Variants of a minibinder against a Spiroplasma IS30 family transposase

Target, the transposase or possibly one domain of it: MLYFKNKKIKTKNGEKNDNRGVLLNIRDYKHFLNDYGDDLNFSGIWEMDTIDCGNFYLLVLVNRNSKIIFYDILFSKKASIVLTILMKMINQIGISKFSCILTDRGKEFYRWKIIEKHFKIRVYFCDAGKPRQKALVERINRDIRRWLGKNESLINIRSRLKPILDILNNTIRPCLENFTSRQYFKKIFSN

Starting binder, 64 residues: DLPKIKKLLLRHYKKLDKYFDQGDIKRFIRAVEAFFRAVKKLSEKYGKPEEDFFFLDKLVAYNA

The predicted pose of the binder on its target:
């Protein structure tokens, strides 16, 4: 079935100002299951989410297989800024380590096709109201919020986050052959 | 120096928004690359981490 044949009927006008923040022709969770199944041993699947920290946001990427966590700070949830920081993170982690990204249906992701066309990384969208479809990143987000506490400021956020993420990434996990997430990530992806 | 740095970064943000809203993938990518090159040059010039210049606009607003 030719994907582009159906896309030629739908113009880019549907993605302009009149449709700003609208998700059109997305790959949903059923498509994700069809393409990847439930194979937790595949290393190319990443979960993405944003955390609202009041005065700023965090963009979080977690690898489903190794459970390694990467983050960056968002000064705005404006869609152009979110995508710019996501592109920075993908380049820093390594484009070859990504096959797909699974995320929620946030309107900030409405230009998701830029990631697919530029990096050749597929983007999939969880169904509304189905947090289990991204259960790993949702649990990690809850842990991060719990440890940041009530007195977080933007100025020192990286120094406050580093110990938290170091604990999460360097805890030995029996499900990872008794490696830490960071060790397992290095084992699977030789740099 | 801060008003000039803020003005430069805001110009980059404006280009990012423009090409993003237009759906112009090639120009958006080039704008992203230009933004990071500008941040790198600022980091080298002032001896500060690159991330200080991502948040300059927000930090100025927060501290004002």
């Amino acid at each position: 079935m030719l994907y582009f044949k159906n896309k030629k009927i739908k113009t880019k006008n549907g993605e302009k100002n009149d449709n700003r923040g609208v998700l059109l022709n997305i790959r949903d969770y059923k498509h994700f299951l069809n393409d990847y199944g439930d194979d937790l041993n595949f290393s190319g699947i990443w979960e993405m989410d944003t955390i609202d920290c009041g005065n700023f946001y965090l963009l979080v990427l977690v690898n489903r297989n190794s459970k390694i966590i990467f983050y960056d700070i968002l000064f705005s949830k404006k869609a152009s800024i979110v995508l710019t920081i996501l592109m920075k993170m993908i380049n820093q982690i390594g484009i070859s380590k990504f096959s797909c990204i699974l995320t929620d249906r946030g309107k900030e992701f409405y230009r998701w096709k830029i990631i697919e066309k530029h990096f050749k990384i597929r983007v999939y969208f969880c169904d509304a109201g189905k947090p289990r479809q991204k259960a790993l990143v949702e649990r990690i987000n809850r842990d991060i919020r719990r440890w940041l506490g009530k007195n977080e400021s933007l100025i020192n956020i990286r120094s406050r986050l580093k110990p938290i993420l170091d604990i999460l990434n360097n805890t030995i996990r029996p499900c990872l052959e008794n490696f830490t997430s960071r060790q397992y990530f290095k084992k699977i992806f030789s740099n | 120096d801060l008003p000039k740095i803020k003005k430069l970064l805001l110009r980059h943000y404006k280009k990012l928004d423009k090409y993003f809203d237009q759906g112009d993938i090639k120009r958006f990518i080039r704008a992203v690359e230009a933004f990071f090159r500008a941040v790198k040059k600022l980091s080298e010039k002032y001896g500060k981490p690159e991330e200080d210049f991502f948040f300059l606009d927000k930090l100025v607003a927060y501290n004002a």

The site centers on the target helix running from A79 to Q92. One flank holds target R20, Y110, R111, I114 and H118. The other holds target strand residues D72 and I73, the loop from F75 to K78, and helical residues L154, I157 and R158. The binder starts with helices 1 and 2 against the central helix and first flank, and helix 3 mainly against the second. All structures and effects on binding described here are computed, not measured.

Round 1. D21N, in binder helix 1, is predicted to diminish binding sharply. D21 forms a salt bridge with target R20 and a backbone hydrogen bond with target R111, whereas the variant cannot be placed reliably on the target. Asparagine is similar in size but uncharged, so the starting design may depend on that charge pair. The change is dropped.

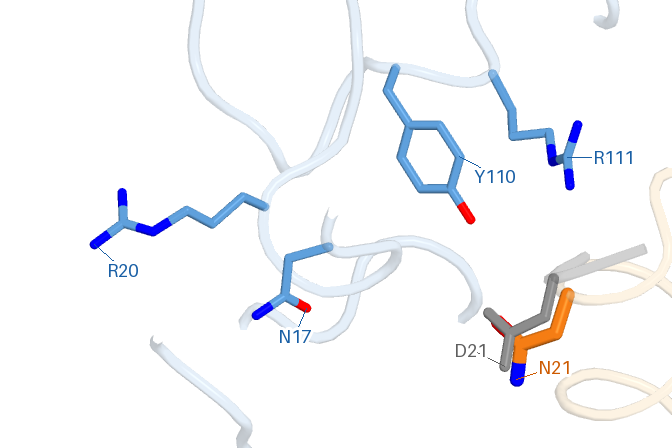
D21N near target R20, Y110 and R111, with the old side chain in gray, the new one in orange and target residues in blue. The close-ups each come from a single predicted structure, whose polar contacts are dashed; a bond that most other predictions lack is treated as absent in the text.

Round 2. D17Q and D21F, both in helix 1, come out far behind the start in the prediction. D17 has a salt bridge to target K78 and a hydrogen bond to target S80, so the pair removes two acids that face basic residues. That may explain why no dependable complex emerges, but the two effects cannot be separated. Neither change is kept.

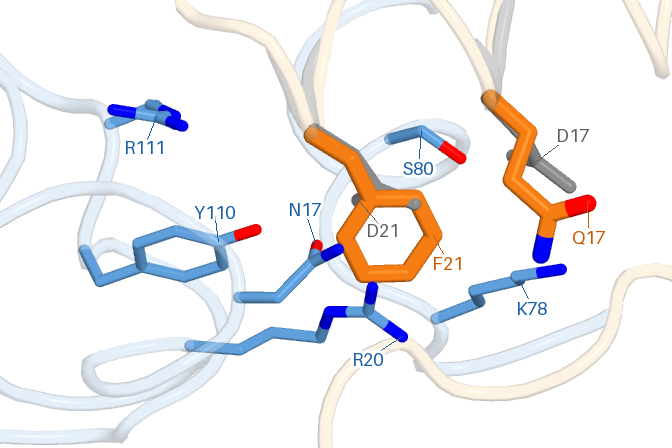
D17Q and D21F overlaid on the earlier pose, near target R20, K78, S80 and R111.

Round 3. With F20Y in helix 1 and K58I in helix 3, predicted affinity is much lower. F20 nestles among target A79, S80, L83, Y110 and R111, while K58 hydrogen-bonds to the target backbone at N55 and F75. An added hydroxyl may fit poorly around position 20, but the variant's placement is uncertain and this round isolates neither change. The start remains the best design so far.

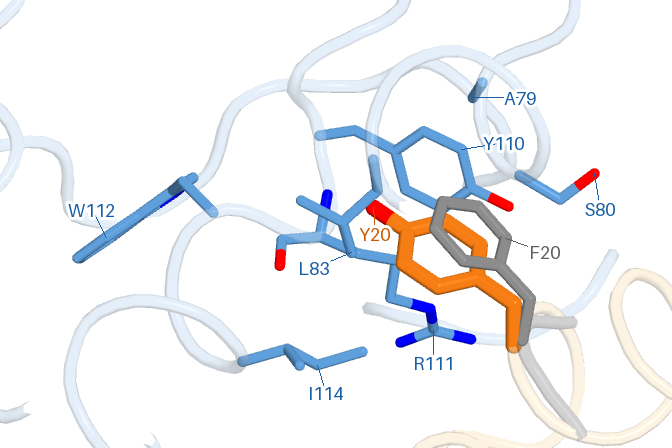
F20Y overlaid on the earlier pose, among target A79, S80, L83, Y110 and R111.

Round 4. L16I, in helix 1, is predicted to boost binding. Both side chains only graze target S80 and T84, but the binder shifts and its F28 gains contact with target M87. Isoleucine branches closer to the backbone and may act indirectly, by adjusting how the helices sit. L16I is carried forward.

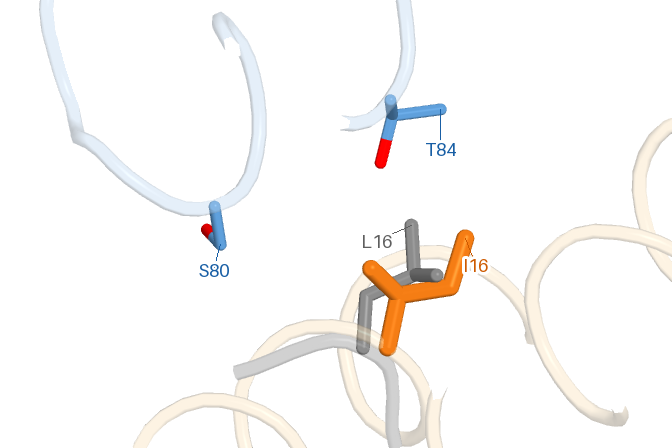
L16I beside target S80 and T84.

Round 5. I29T, in helix 2, is expected to reduce affinity relative to the L16I design. The pose moves, although threonine still meets target M87 and H118, as isoleucine does. A smaller, more polar side chain probably makes a poorer partner for the methionine and the histidine ring. I29 stays.

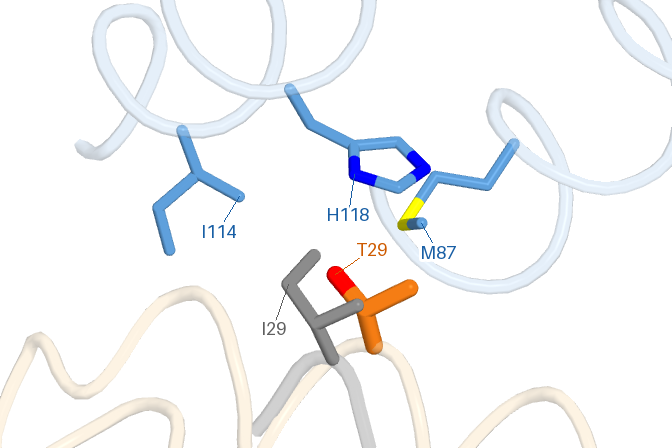
I29T near target M87, I114 and H118.

Round 6. L59I, in helix 3, leaves predicted affinity about where it is. Leucine rests on target F75, while isoleucine holds no consistent contact, suggesting that this interaction contributes little. The change is not adopted.

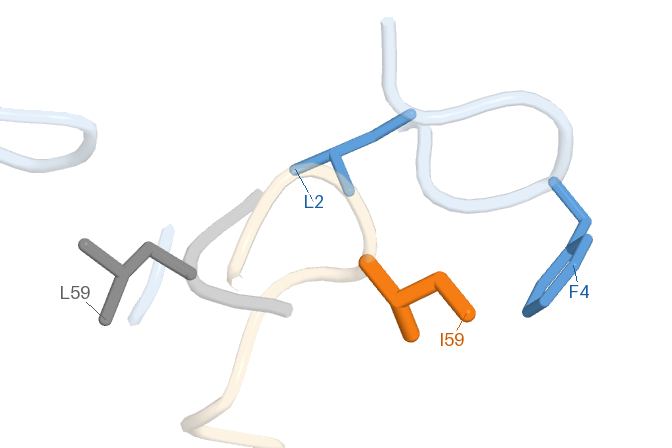
L59I near target L2 and F4, with the old binder overlaid on the new pose.

Round 7. I25A in helix 2 and L56Y in helix 3 together come out ahead in the prediction. Alanine keeps isoleucine's contact with target I114. Tyrosine gives up leucine's packing against target F75 and L154 and finds no lasting partner, while binder F55 picks up target F75. These contacts do not clearly explain the gain. Both changes enter the best design so far.

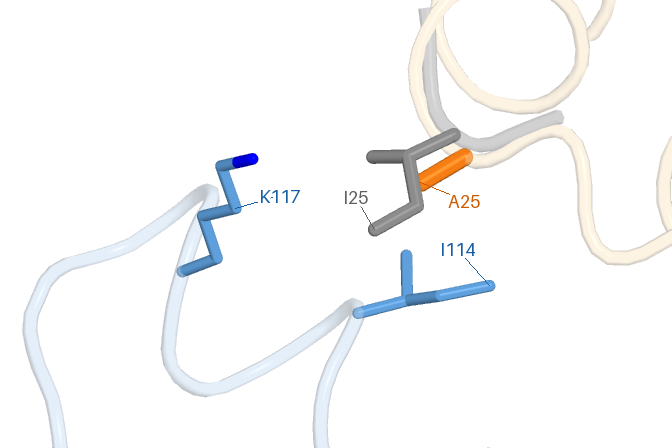
I25A beside target I114 and K117.

Round 8. Y56L, which restores the leucine, is predicted to be harmless but no help. Neither residue engages the target consistently here. The tyrosine thus seems dispensable, pointing to I25A as the likelier source of the previous gain. The design keeps Y56.

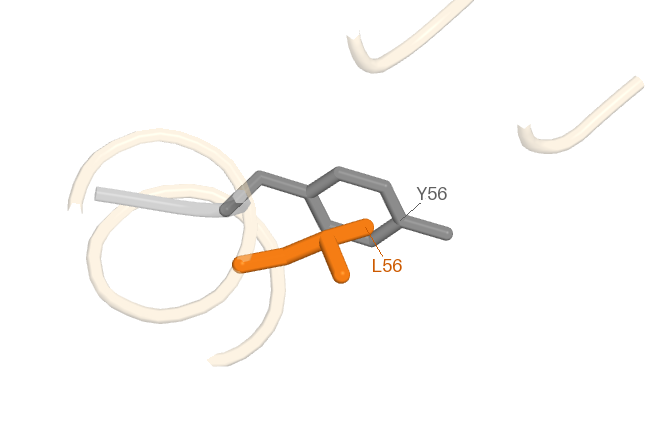
Y56L, with no target residue near enough to be drawn.

Round 9. D57F, in helix 3, is expected to enhance affinity greatly. Aspartate has no stable partner on the target, whereas phenylalanine lies against target I81. The binder also repositions: its F36 leaves target T84, and its E51 trades packing against target R158 for a salt bridge with target K88 and a hydrogen bond with target Q92, while approaching the like-charged target D72. Covering a hydrophobic side chain with an aromatic ring plausibly drives the gain, perhaps aided by the new polar contacts. D57F is carried forward.

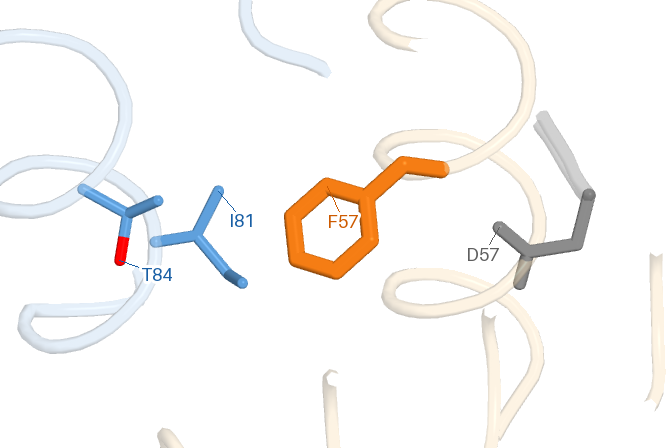
D57F near target I81 and T84, with the old binder overlaid on the new pose.

Round 10. L59I, now made alongside F57, has no appreciable effect on predicted binding. Isoleucine retains the contact with target F75 and adds target L2 and F4, while binder Y62 loses target S76. The gains and loss may offset each other, or may all be minor. L59 stays.

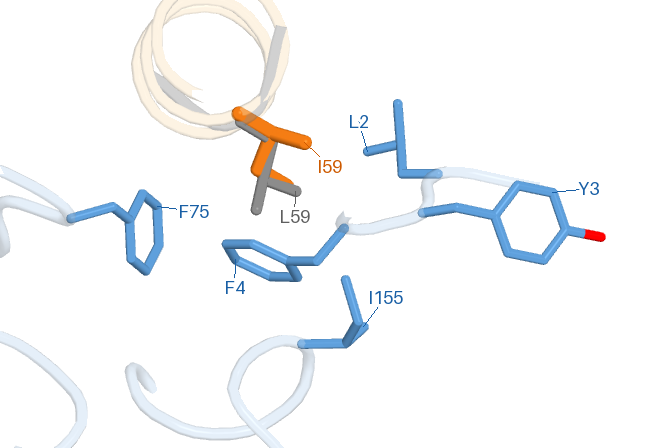
L59I among target L2, F4, F75 and I155.

Round 11. A25I in helix 2 and Y62N in helix 3 come out level with the best design so far in the prediction. Isoleucine reaches target K117 as well as I114, and asparagine keeps target F75 but lets go of S76. Binder I29 also loses target M87, and binder F55 loses target I157. Unless the changes compensate for each other, neither A25 nor Y62 seems essential in this pose. The pair is set aside.

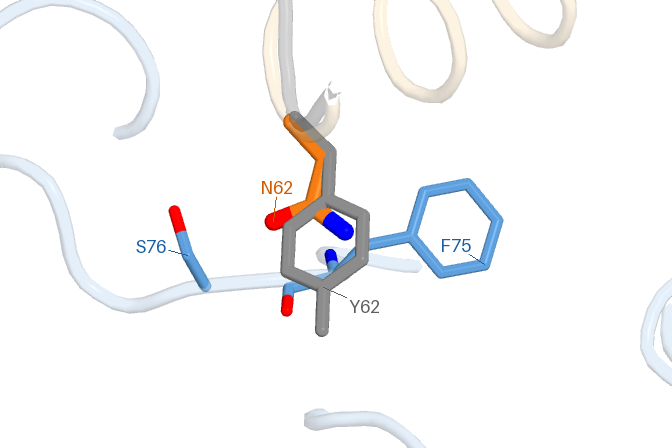
Y62N beside target F75 and S76.

Round 12. For D21T in helix 1 with F28I in helix 2, predicted affinity is essentially unchanged. By now D21 makes backbone hydrogen bonds with target R20 and R111 but no salt bridge, and threonine preserves the bond to R111. This may be why losing the charge is tolerated here, unlike in round 1. F28 touches target L83, M87 and I114, while the smaller isoleucine reaches only I114. Binder F57 also takes over from binder V32 against target T84. Neither change is kept.

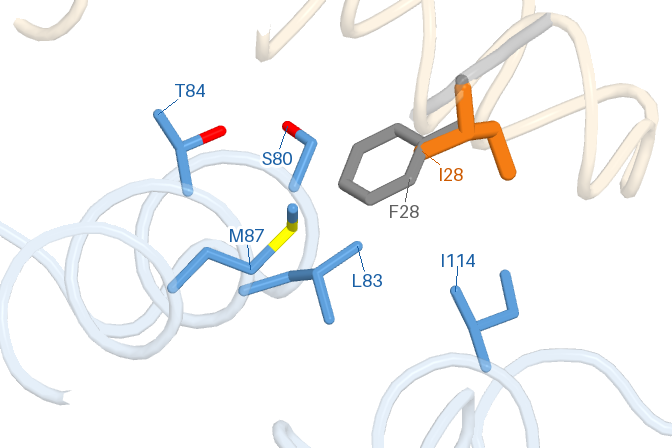
F28I near target L83, T84, M87 and I114.

Round 13. K58I, alone this time, is predicted to be neutral. Lysine's salt bridge with target D72 and hydrogen bond to the backbone of target I73 disappear, but isoleucine still lies against target I73, F75 and I85. The hydrocarbon part of lysine may therefore be what counts. This casts suspicion on F20Y in round 3, although the pose there differs. K58 stays.

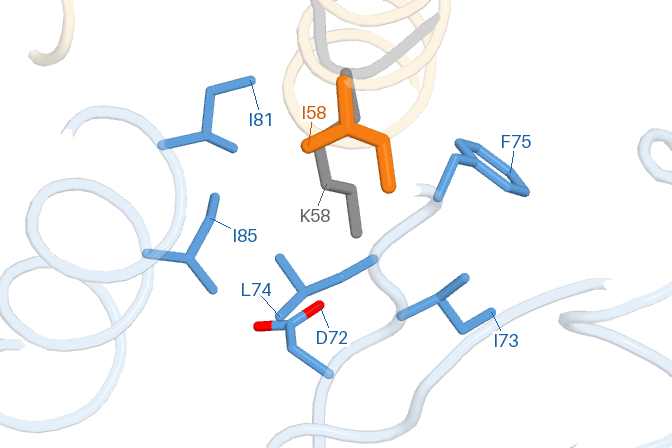
K58I among target D72, I73, F75 and I85.

Round 14. Y13I, in helix 1, is expected neither to enhance nor to reduce affinity. Tyrosine leans on target K78 and I81, while isoleucine makes no persistent contact. Binder F57 gains target T84, which may make up for the loss. Y13 is retained.

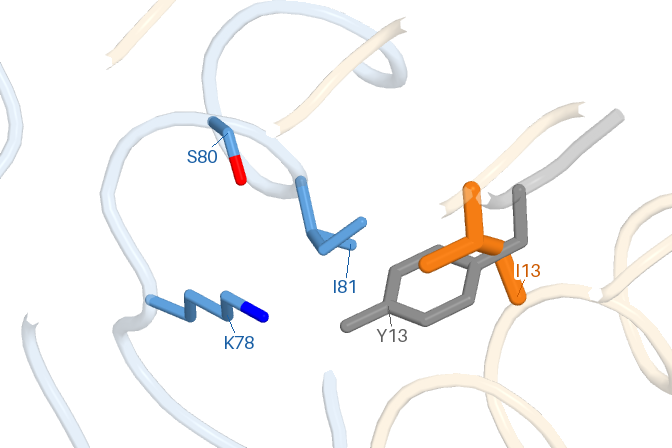
Y13I near target K78, S80 and I81.

Round 15. G23D, in the loop between helices 1 and 2, is predicted to be very harmful. Glycine only brushes target R111, and the variant has no trustworthy bound arrangement, so contacts offer little explanation. The turn may need glycine's backbone freedom or lack room for a side chain. The change is dropped.

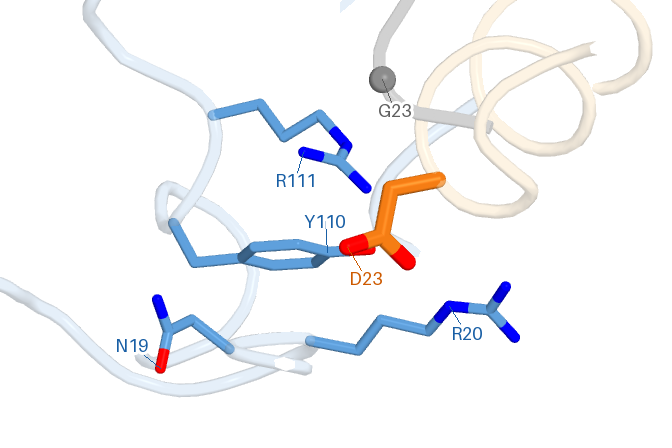
G23D overlaid on the earlier pose, near target N19, R20, Y110 and R111.

The best design overall comes from round 9. It carries L16I, I25A, L56Y and D57F, has a confidently modelled interface, and comes out far ahead of the start in the prediction.

Final binder: DLPKIKKLLLRHYKKIDKYFDQGDAKRFIRAVEAFFRAVKKLSEKYGKPEEDFFFYFKLVAYNA

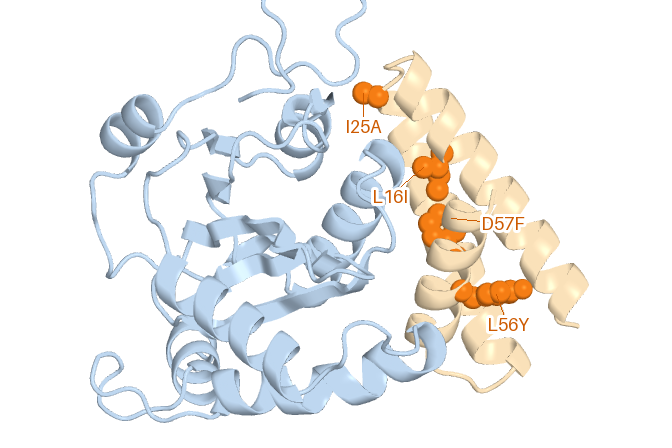
The final complex, with the target in pale blue, the binder in pale orange and side chains that differ from the start as orange spheres.

The predictions favor hydrophobic coverage of the target's central helix and its flanks. The clearest preference is for phenylalanine over aspartate at binder position 57, against target I81. Isoleucine is favored over leucine at 16, and over threonine at 29, which faces target M87 and H118. Binder F20 fills the space by target L83 and Y110, while V32, F36 and F55 supply further packing that these rounds leave untested. Alanine suffices at binder position 25, a nonpolar side chain serves as well as lysine at 58, and positions 13, 28, 56, 59 and 62 show some latitude.

At the polar edge, the predictions favor keeping binder D17 opposite target K78, though it is never changed alone, and a backbone hydrogen bond between binder position 21 and target R111. They argue against removing the charge at 21 while it pairs with target R20, against aspartate in place of the loop glycine at 23 and, less certainly, against tyrosine at 20.